The target is a tautomerase from Chryseobacterium.

Target sequence: MPFIKVDVLREDLNREKKQQLIREISKAVTTVLNKDPHLTHIVINEIEDDNWGYAGEQVTVLKEQGFSTEKQ

Starting minibinder: DEFAREMREGGGRILGTLTVSADGEEETFLIAMPGKPTPESALRFFDRFIPFVKREAASKYSPAFVDYIESIFRVLKDFIRDILEEKERRERQ

Predicted structure:
């Protein structure tokens, strides 16, 4: 049973963009694996900045540093 | 050290993970682009990254699973380019 999980930081990703992503992934799965598409699960997890850590640092903090240091 | 420095120079843009599983094979990818992402730089990143992923996966997984991985990355490439183009248009407005 194909399963695709996409974990992404919450952004201004609207419903239509998420629908497009799901449909395109499903199409690729069906074509490449020759599997019945109704058995495929695709999950998009939108994760708040506070709940994601990278390289030992909270994404909220990383974004604040990026916005602060890149604003001329 | 070197990777951490590259992430700092680029600002650590576009973080996410992709987990794909099928027929007893499973792999998880962490996706982060060094540098300031533009539609052009994202395409260049994926054009270099996808062949690397294919080569590494080919030593571990079936050809069908490797094709599966590649197909999903191609979807992500086009999707991220489209998002970045929309963001640039918004910034000009």
């Amino acid at each position: 049973m194909p399963f695709i999980k996409v974990d992404v930081l919450r952004e201004d990703l609207n419903r239509e963009k998420k629908q497009q992503l799901i449909r395109e992934i499903s199409k690729a799965v069906t074509t490449v694996l020759n599997k019945d598409p109704h058995l495929t699960h695709i999950v998009i997890n939108e994760i708040e900045d506070d709940n994601w850590g990278y390289a030992g640092e909270q994404v909220t903090v990383l974004k604040e540093q990026g916005f602060s240091t890149e604003k001329q | 050290d070197e990777f951490a420095r590259e992430m700092r120079e680029g600002g650590g843009r576009i973080l996410g993970t992709l987990t794909v599983s099928a027929d007893g094979e499973e792999e998880t990818f962490l996706i982060a682009m060094p540098g300031k992402p533009t539609p052009e730089s994202a395409l260049r990143f994926f054009d270099r990254f996808i062949p690397f992923v294919k080569r590494e996966a080919a030593s571990k997984y079936s050809p069908a699973f490797v094709d599966y991985i590649e197909s999903i990355f191609r979807v992500l490439k086009d999707f991220i380019r489209d998002i970045l183009e929309e963001k640039e248009r918004r910034e000009r407005q």

All structures and binding changes here are computed predictions, not measurements.

## D23E and F79L

In the starting design, our baseline, loop residue Asp23 has no lasting target contact, while Phe79 in helix 3 rests against target Leu13, Lys17 and Leu21. Do D23E and F79L together raise binding?

They don't; they lower predicted binding. The variant cannot be placed reliably on the target, so its contacts are unknown. Leucine may cover the ring's patch poorly, but either substitution could be responsible.

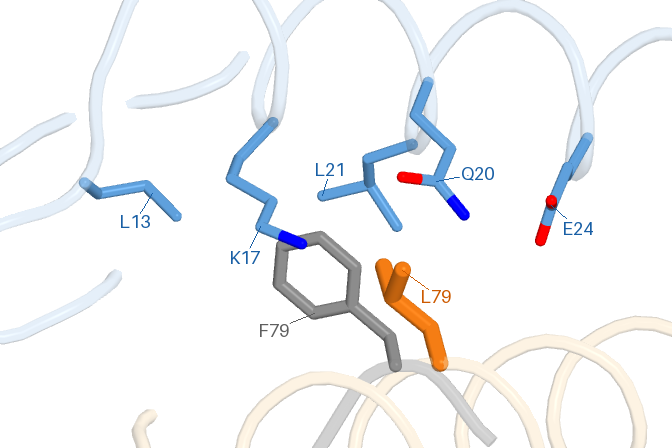
F79L, with the old side chain gray, the new one orange, and target residues including Leu13, Lys17 and Leu21 blue. Only one of the repeated predictions is pictured each time, with dashes for its possible hydrogen bonds; a bond that most other predictions lack is treated as absent in the text.

## D67E

Asp67 in the binder's helix 3 only grazes target Val32. Does D67E give better affinity than the baseline has?

Yes, predicted affinity is better, and this becomes the baseline. Glu67 settles against Val32, probably because its extra methylene adds reach, although binder Leu30 leaves target Tyr54.

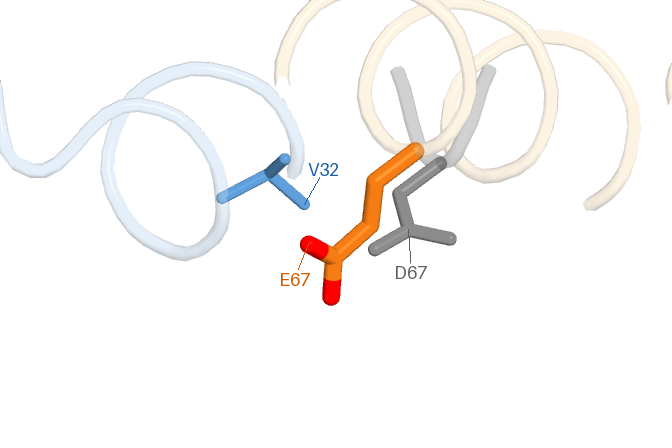
D67E beside target Val32.

## F46A and S71K

Binder Phe46, in helix 2, makes no consistent target contact, and Ser71, in helix 3, brushes target Ala28 and Val32. Suppose F46A and S71K are present. Is the binder poorer?

Yes, it is predicted to be poorer. Lys71 reaches Val32, but binder Glu86 and Ile83 lose their contacts with target Lys17. Removing Phe46 may loosen the binder's own fold, though neither substitution is tested alone.

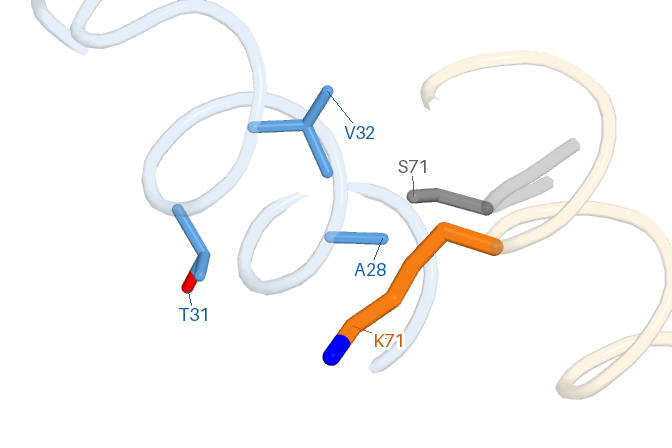
S71K with target Ala28, Thr31 and Val32.

## I14P and A64K

Ile14, in the binder's first strand, lies against target Trp52 and Tyr54, while Ala64, in helix 3, skims target Val32 and Leu33. What happens to binding with I14P and A64K?

Predicted binding rises sharply, and both substitutions join the baseline. Pro14 nestles among target Leu9, Trp52 and Phe67, while Lys64 meets Leu33 and hydrogen-bonds to the Val32 backbone. The backbone of binder Gly12 also bonds to Tyr54. Proline's rigid, nonpolar ring plausibly suits this aromatic patch, but the gain belongs to the pair.

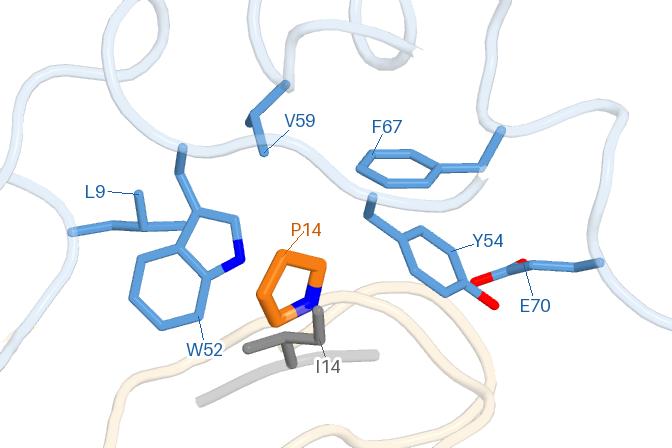
I14P among target Leu9, Trp52, Tyr54 and Phe67.

## G12I and Y68I

Binder loop residue Gly12 has that bond to target Tyr54, and Tyr68, in helix 3, covers target Ile4, Val29 and Leu33. If we can afford only improvements, does G12I with Y68I qualify?

It doesn't; modelled binding is flat. Ile12 loses the hydrogen bond, and Ile68 touches target Val32 and Leu33. Binder Ile72 takes over Ile4 and Val29, which may compensate.

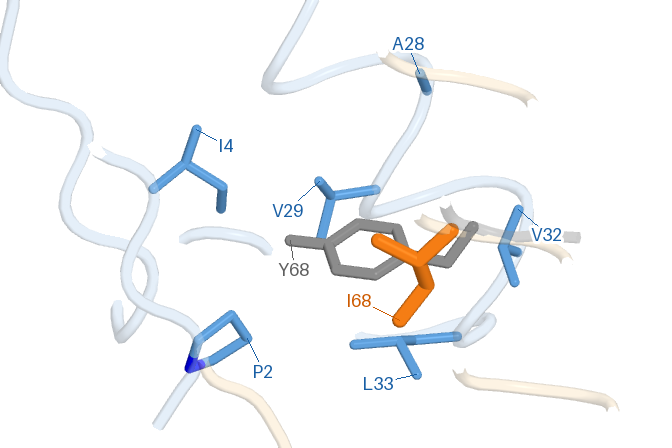
Y68I facing target Ile4, Val29, Val32 and Leu33.

## P14I and Y68F

Binder Pro14 contacts target Leu9, Trp52 and Phe67, and Tyr68 contacts target Ile4, Val29 and Leu33. True or false: P14I with Y68F changes binding very little.

False; predicted binding deteriorates. Ile14 trades Phe67 for target Tyr54, and Phe68 adds target Ala28 and Val32. Binder Val20 and Leu30, however, come away from Ile4 and Trp52, which may outweigh the added packing.

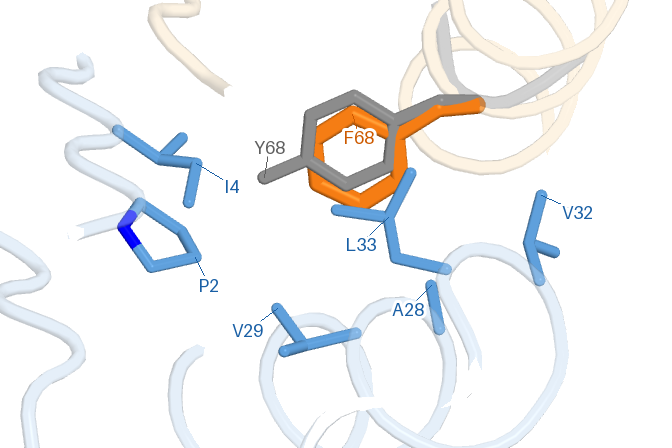
Y68F with target Ile4, Ala28, Val29, Val32 and Leu33.

## V20I and I83M

On the binder, strand residue Val20 meets target Ile4, and helix residue Ile83 meets target Glu11 and Leu13. Do V20I and I83M raise binding?

They don't; computed binding is level. Met83 keeps the same partners, while Ile20 leaves Ile4 and just brushes target Phe3. That loss is apparently tolerable.

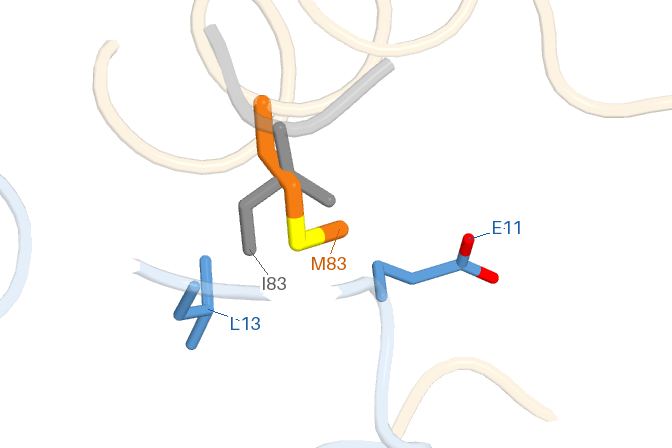
I83M beside target Glu11 and Leu13.

## P14D and I83V

Binder Pro14 occupies the patch around target Trp52, and Ile83 touches target Glu11 and Leu13. Does P14D with I83V improve affinity?

No, predicted affinity is much poorer, and the binder shifts position. Asp14 gives up the patch and sits near the similarly negative Glu11, while Val83 retains only Leu13. Charge repulsion and lost packing are likely contributors.

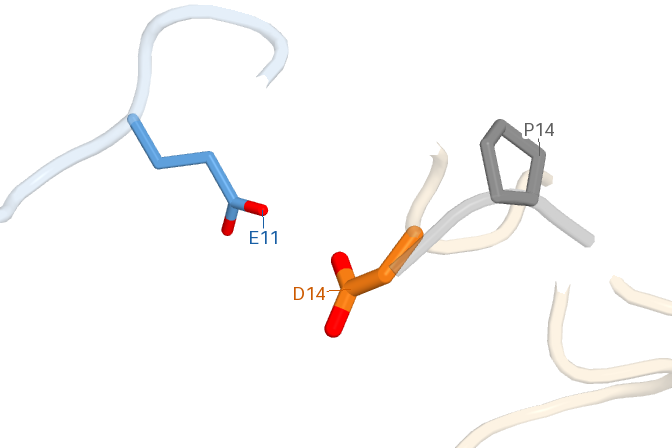
P14D near target Glu11, with the old binder overlaid on the new pose.

## P14Q and Y68L

Suppose P14Q replaces the proline against target Leu9, Trp52 and Phe67, and Y68L the tyrosine against target Ile4, Val29 and Leu33. Does the binder become poorer?

No, it is predicted to be about as good. Gln14 leaves its patch, but binder Leu15 moves onto Leu9 and Trp52. Leu68 covers target Val29, Val32 and Leu33, while binder Ile72 picks up Ile4. Neighbours seem to fill in, or the substitutions may offset each other.

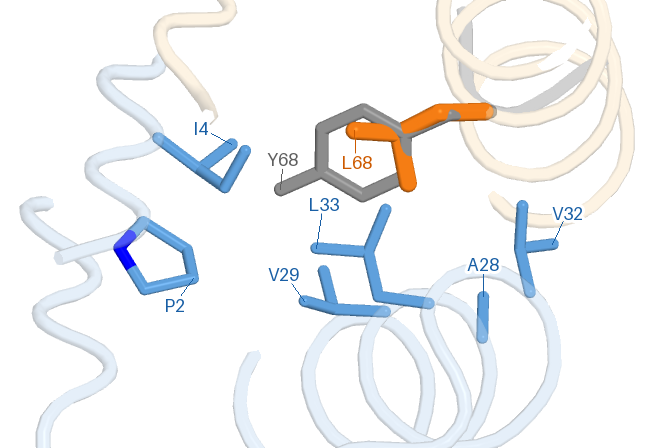
Y68L with target Ile4, Val29, Val32 and Leu33.

## L15K

Binder Leu15, in the first strand, shares a backbone hydrogen bond with target Leu9. What happens to binding in the L15K variant?

It is expected to fall. Lys15 keeps that bond, but binder Gly12, Leu30 and Leu76 lose their respective holds on target Tyr54, Trp52 and Val6. Leucine's nonpolar side chain may help organize the surrounding interface.

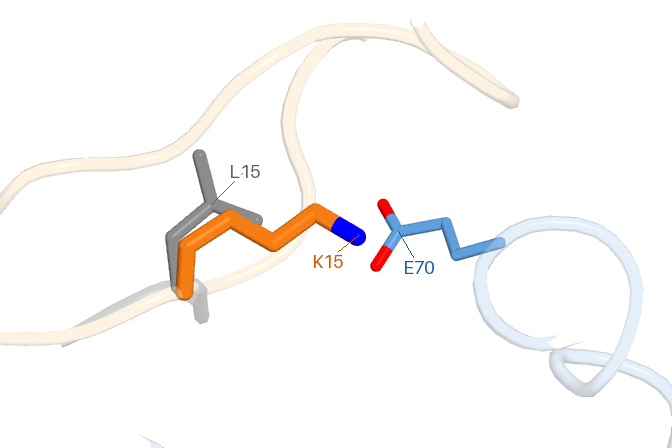
L15K and target Glu70.

## T19W and S71A

Binder strand residue Thr19 pairs backbones with target Lys5, and Ser71 lightly touches target Ala28 and Val32. On a budget reserved for improvements, does T19W with S71A qualify?

It doesn't; predicted binding holds steady. Trp19 keeps the pairing and lies across target Phe3 and Lys5, while Ala71 remains marginal. Serine's hydroxyl appears dispensable.

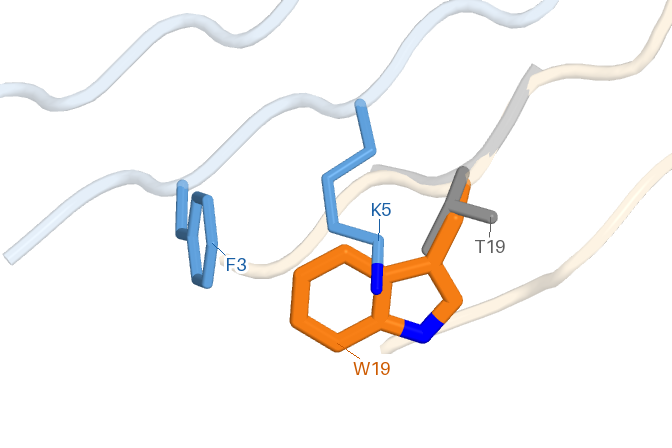
T19W over target Phe3 and Lys5.

## T19W

Again, binder Thr19 offers its backbone bond to target Lys5. True or false: T19W alone changes binding very little.

True, as modelled. The ring again covers target Phe3 and Lys5, but binder Leu76 leaves target Val6, and binder Arg90 loses a hydrogen bond to target Glu11. Since neither tryptophan variant gains, the added packing seems worth little.

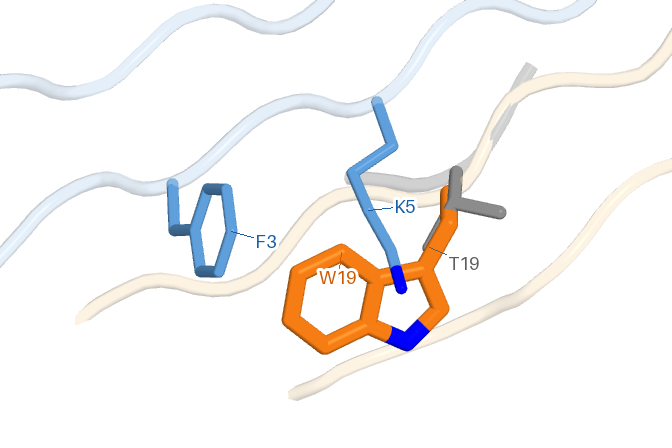
T19W alone, with target Phe3 and Lys5.

## E67K and Y68L

Binder Glu67 leans on target Val32, and Tyr68 on target Ile4, Val29 and Leu33. Would you say E67K with Y68L raises binding?

It does in the prediction, and both enter the baseline. Lys67 still meets Val32, suggesting that this contact needs reach more than negative charge. Leu68 fits against Val29, Val32 and Leu33, and binder Ile72 regains Ile4. Leucine plausibly suits this aliphatic surface, though neither substitution is isolated.

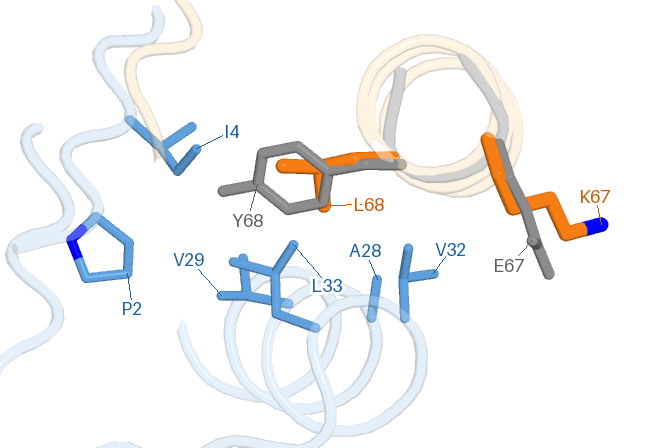
Y68L and E67K with target Ile4, Val29, Val32 and Leu33.

## L68M and V75N

Along binder helix 3, Leu68 touches target Val29, Val32 and Leu33, and Val75 touches target Glu24. Do L68M and V75N give better affinity?

No, computed affinity is poorer. Met68 keeps the same partners and Asn75 hydrogen-bonds to the Glu24 backbone, but packing rearranges along the helix, with binder Phe79 leaving target Leu13. The new bond may not repay the cost of withdrawing a polar amide from water.

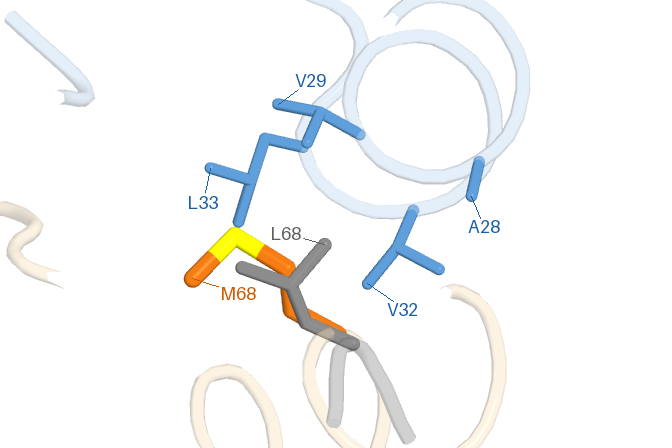
L68M against target Ala28, Val29, Val32 and Leu33.

## S71M

Binder Ser71 scarcely reaches target Ala28 and Val32. Suppose we have S71M. Is the binder poorer?

No, it is predicted to bind about as well. Met71 now rests on both residues, and the contacts do not explain why this brings no gain.

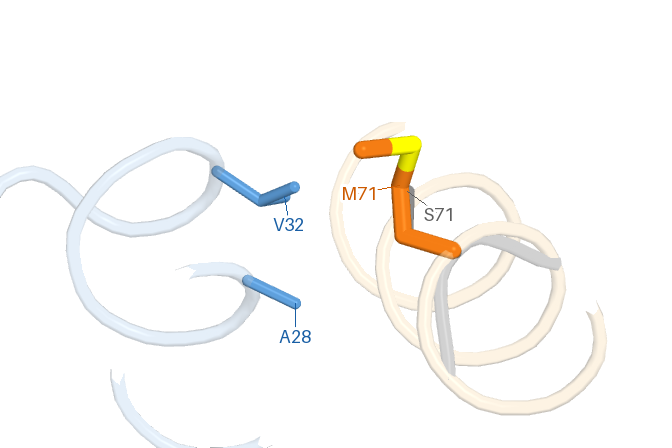
S71M beside target Ala28 and Val32.

## T17V and K64L

Binder strand residue Thr17 hydrogen-bonds to target Asp7 through both backbone and side chain, and touches target Trp52. Binder Lys64 now rests on target Leu33. What happens with T17V and K64L?

Predicted binding stays put. Val17 loses the side-chain bond but keeps the backbone one and lies against Asp7 and Trp52, while Leu64 adds target Val32. Nonpolar contact may balance the losses, which include binder Leu15's bond to target Leu9.

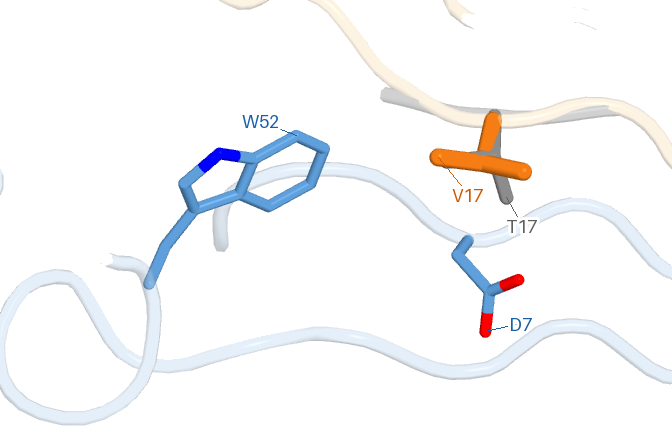
T17V with target Asp7 and Trp52.

## V20F

Binder Val20 sits against target Ile4. If only stronger binders earn a place, does V20F qualify?

It doesn't; predicted binding goes down. Phe20 still touches Ile4, while binder Leu18 replaces Leu76 against target Val6. Since isoleucine seems tolerated here, the ring may be too bulky.

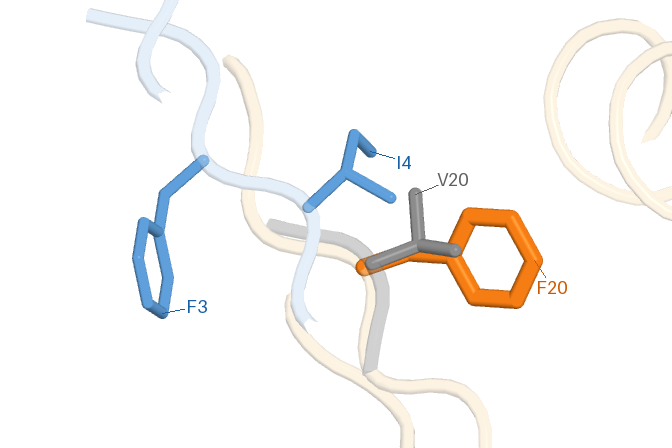
V20F near target Phe3 and Ile4.

## What the target wants

The best design is the E67K and Y68L variant, predicted to bind far better than the start. Relative to the start, it carries I14P, A64K, D67K and Y68L.

Final sequence: DEFAREMREGGGRPLGTLTVSADGEEETFLIAMPGKPTPESALRFFDRFIPFVKREAASKYSPKFVKLIESIFRVLKDFIRDILEEKERRERQ

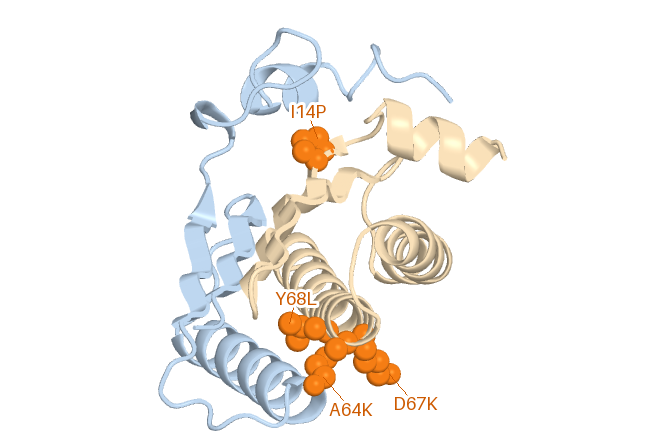
The final complex, with the target pale blue, the binder pale orange, and side chains that differ from the start as orange spheres.

The predictions favor a binder that pairs a strand with the target's and lays a helix alongside. Binder residues 15, 17, 19 and 21 make backbone bonds to target Leu9, Asp7, Lys5 and Phe3. At one end, the favored combination has proline at 14, against target Leu9 and Trp52, and leucine at 15.

On the helix, the predictions favor side chains at 64 and 67 long enough to reach target Leu33 and Val32, with either charge accepted at 67. Binder Leu68, Ile72, Val75, Leu76, Phe79 and Ile83 supply a nonpolar face, edged by salt bridges from Asp82 and Lys87 to target Lys17 and Glu11.

Extra bulk at 19 or 71 brings no predicted gain. The predictions argue against lysine at 15 and phenylalanine at 20. On the weaker evidence of paired substitutions, they also discourage aspartate at 14, asparagine at 75, and shrinking binder Phe46 or Phe79.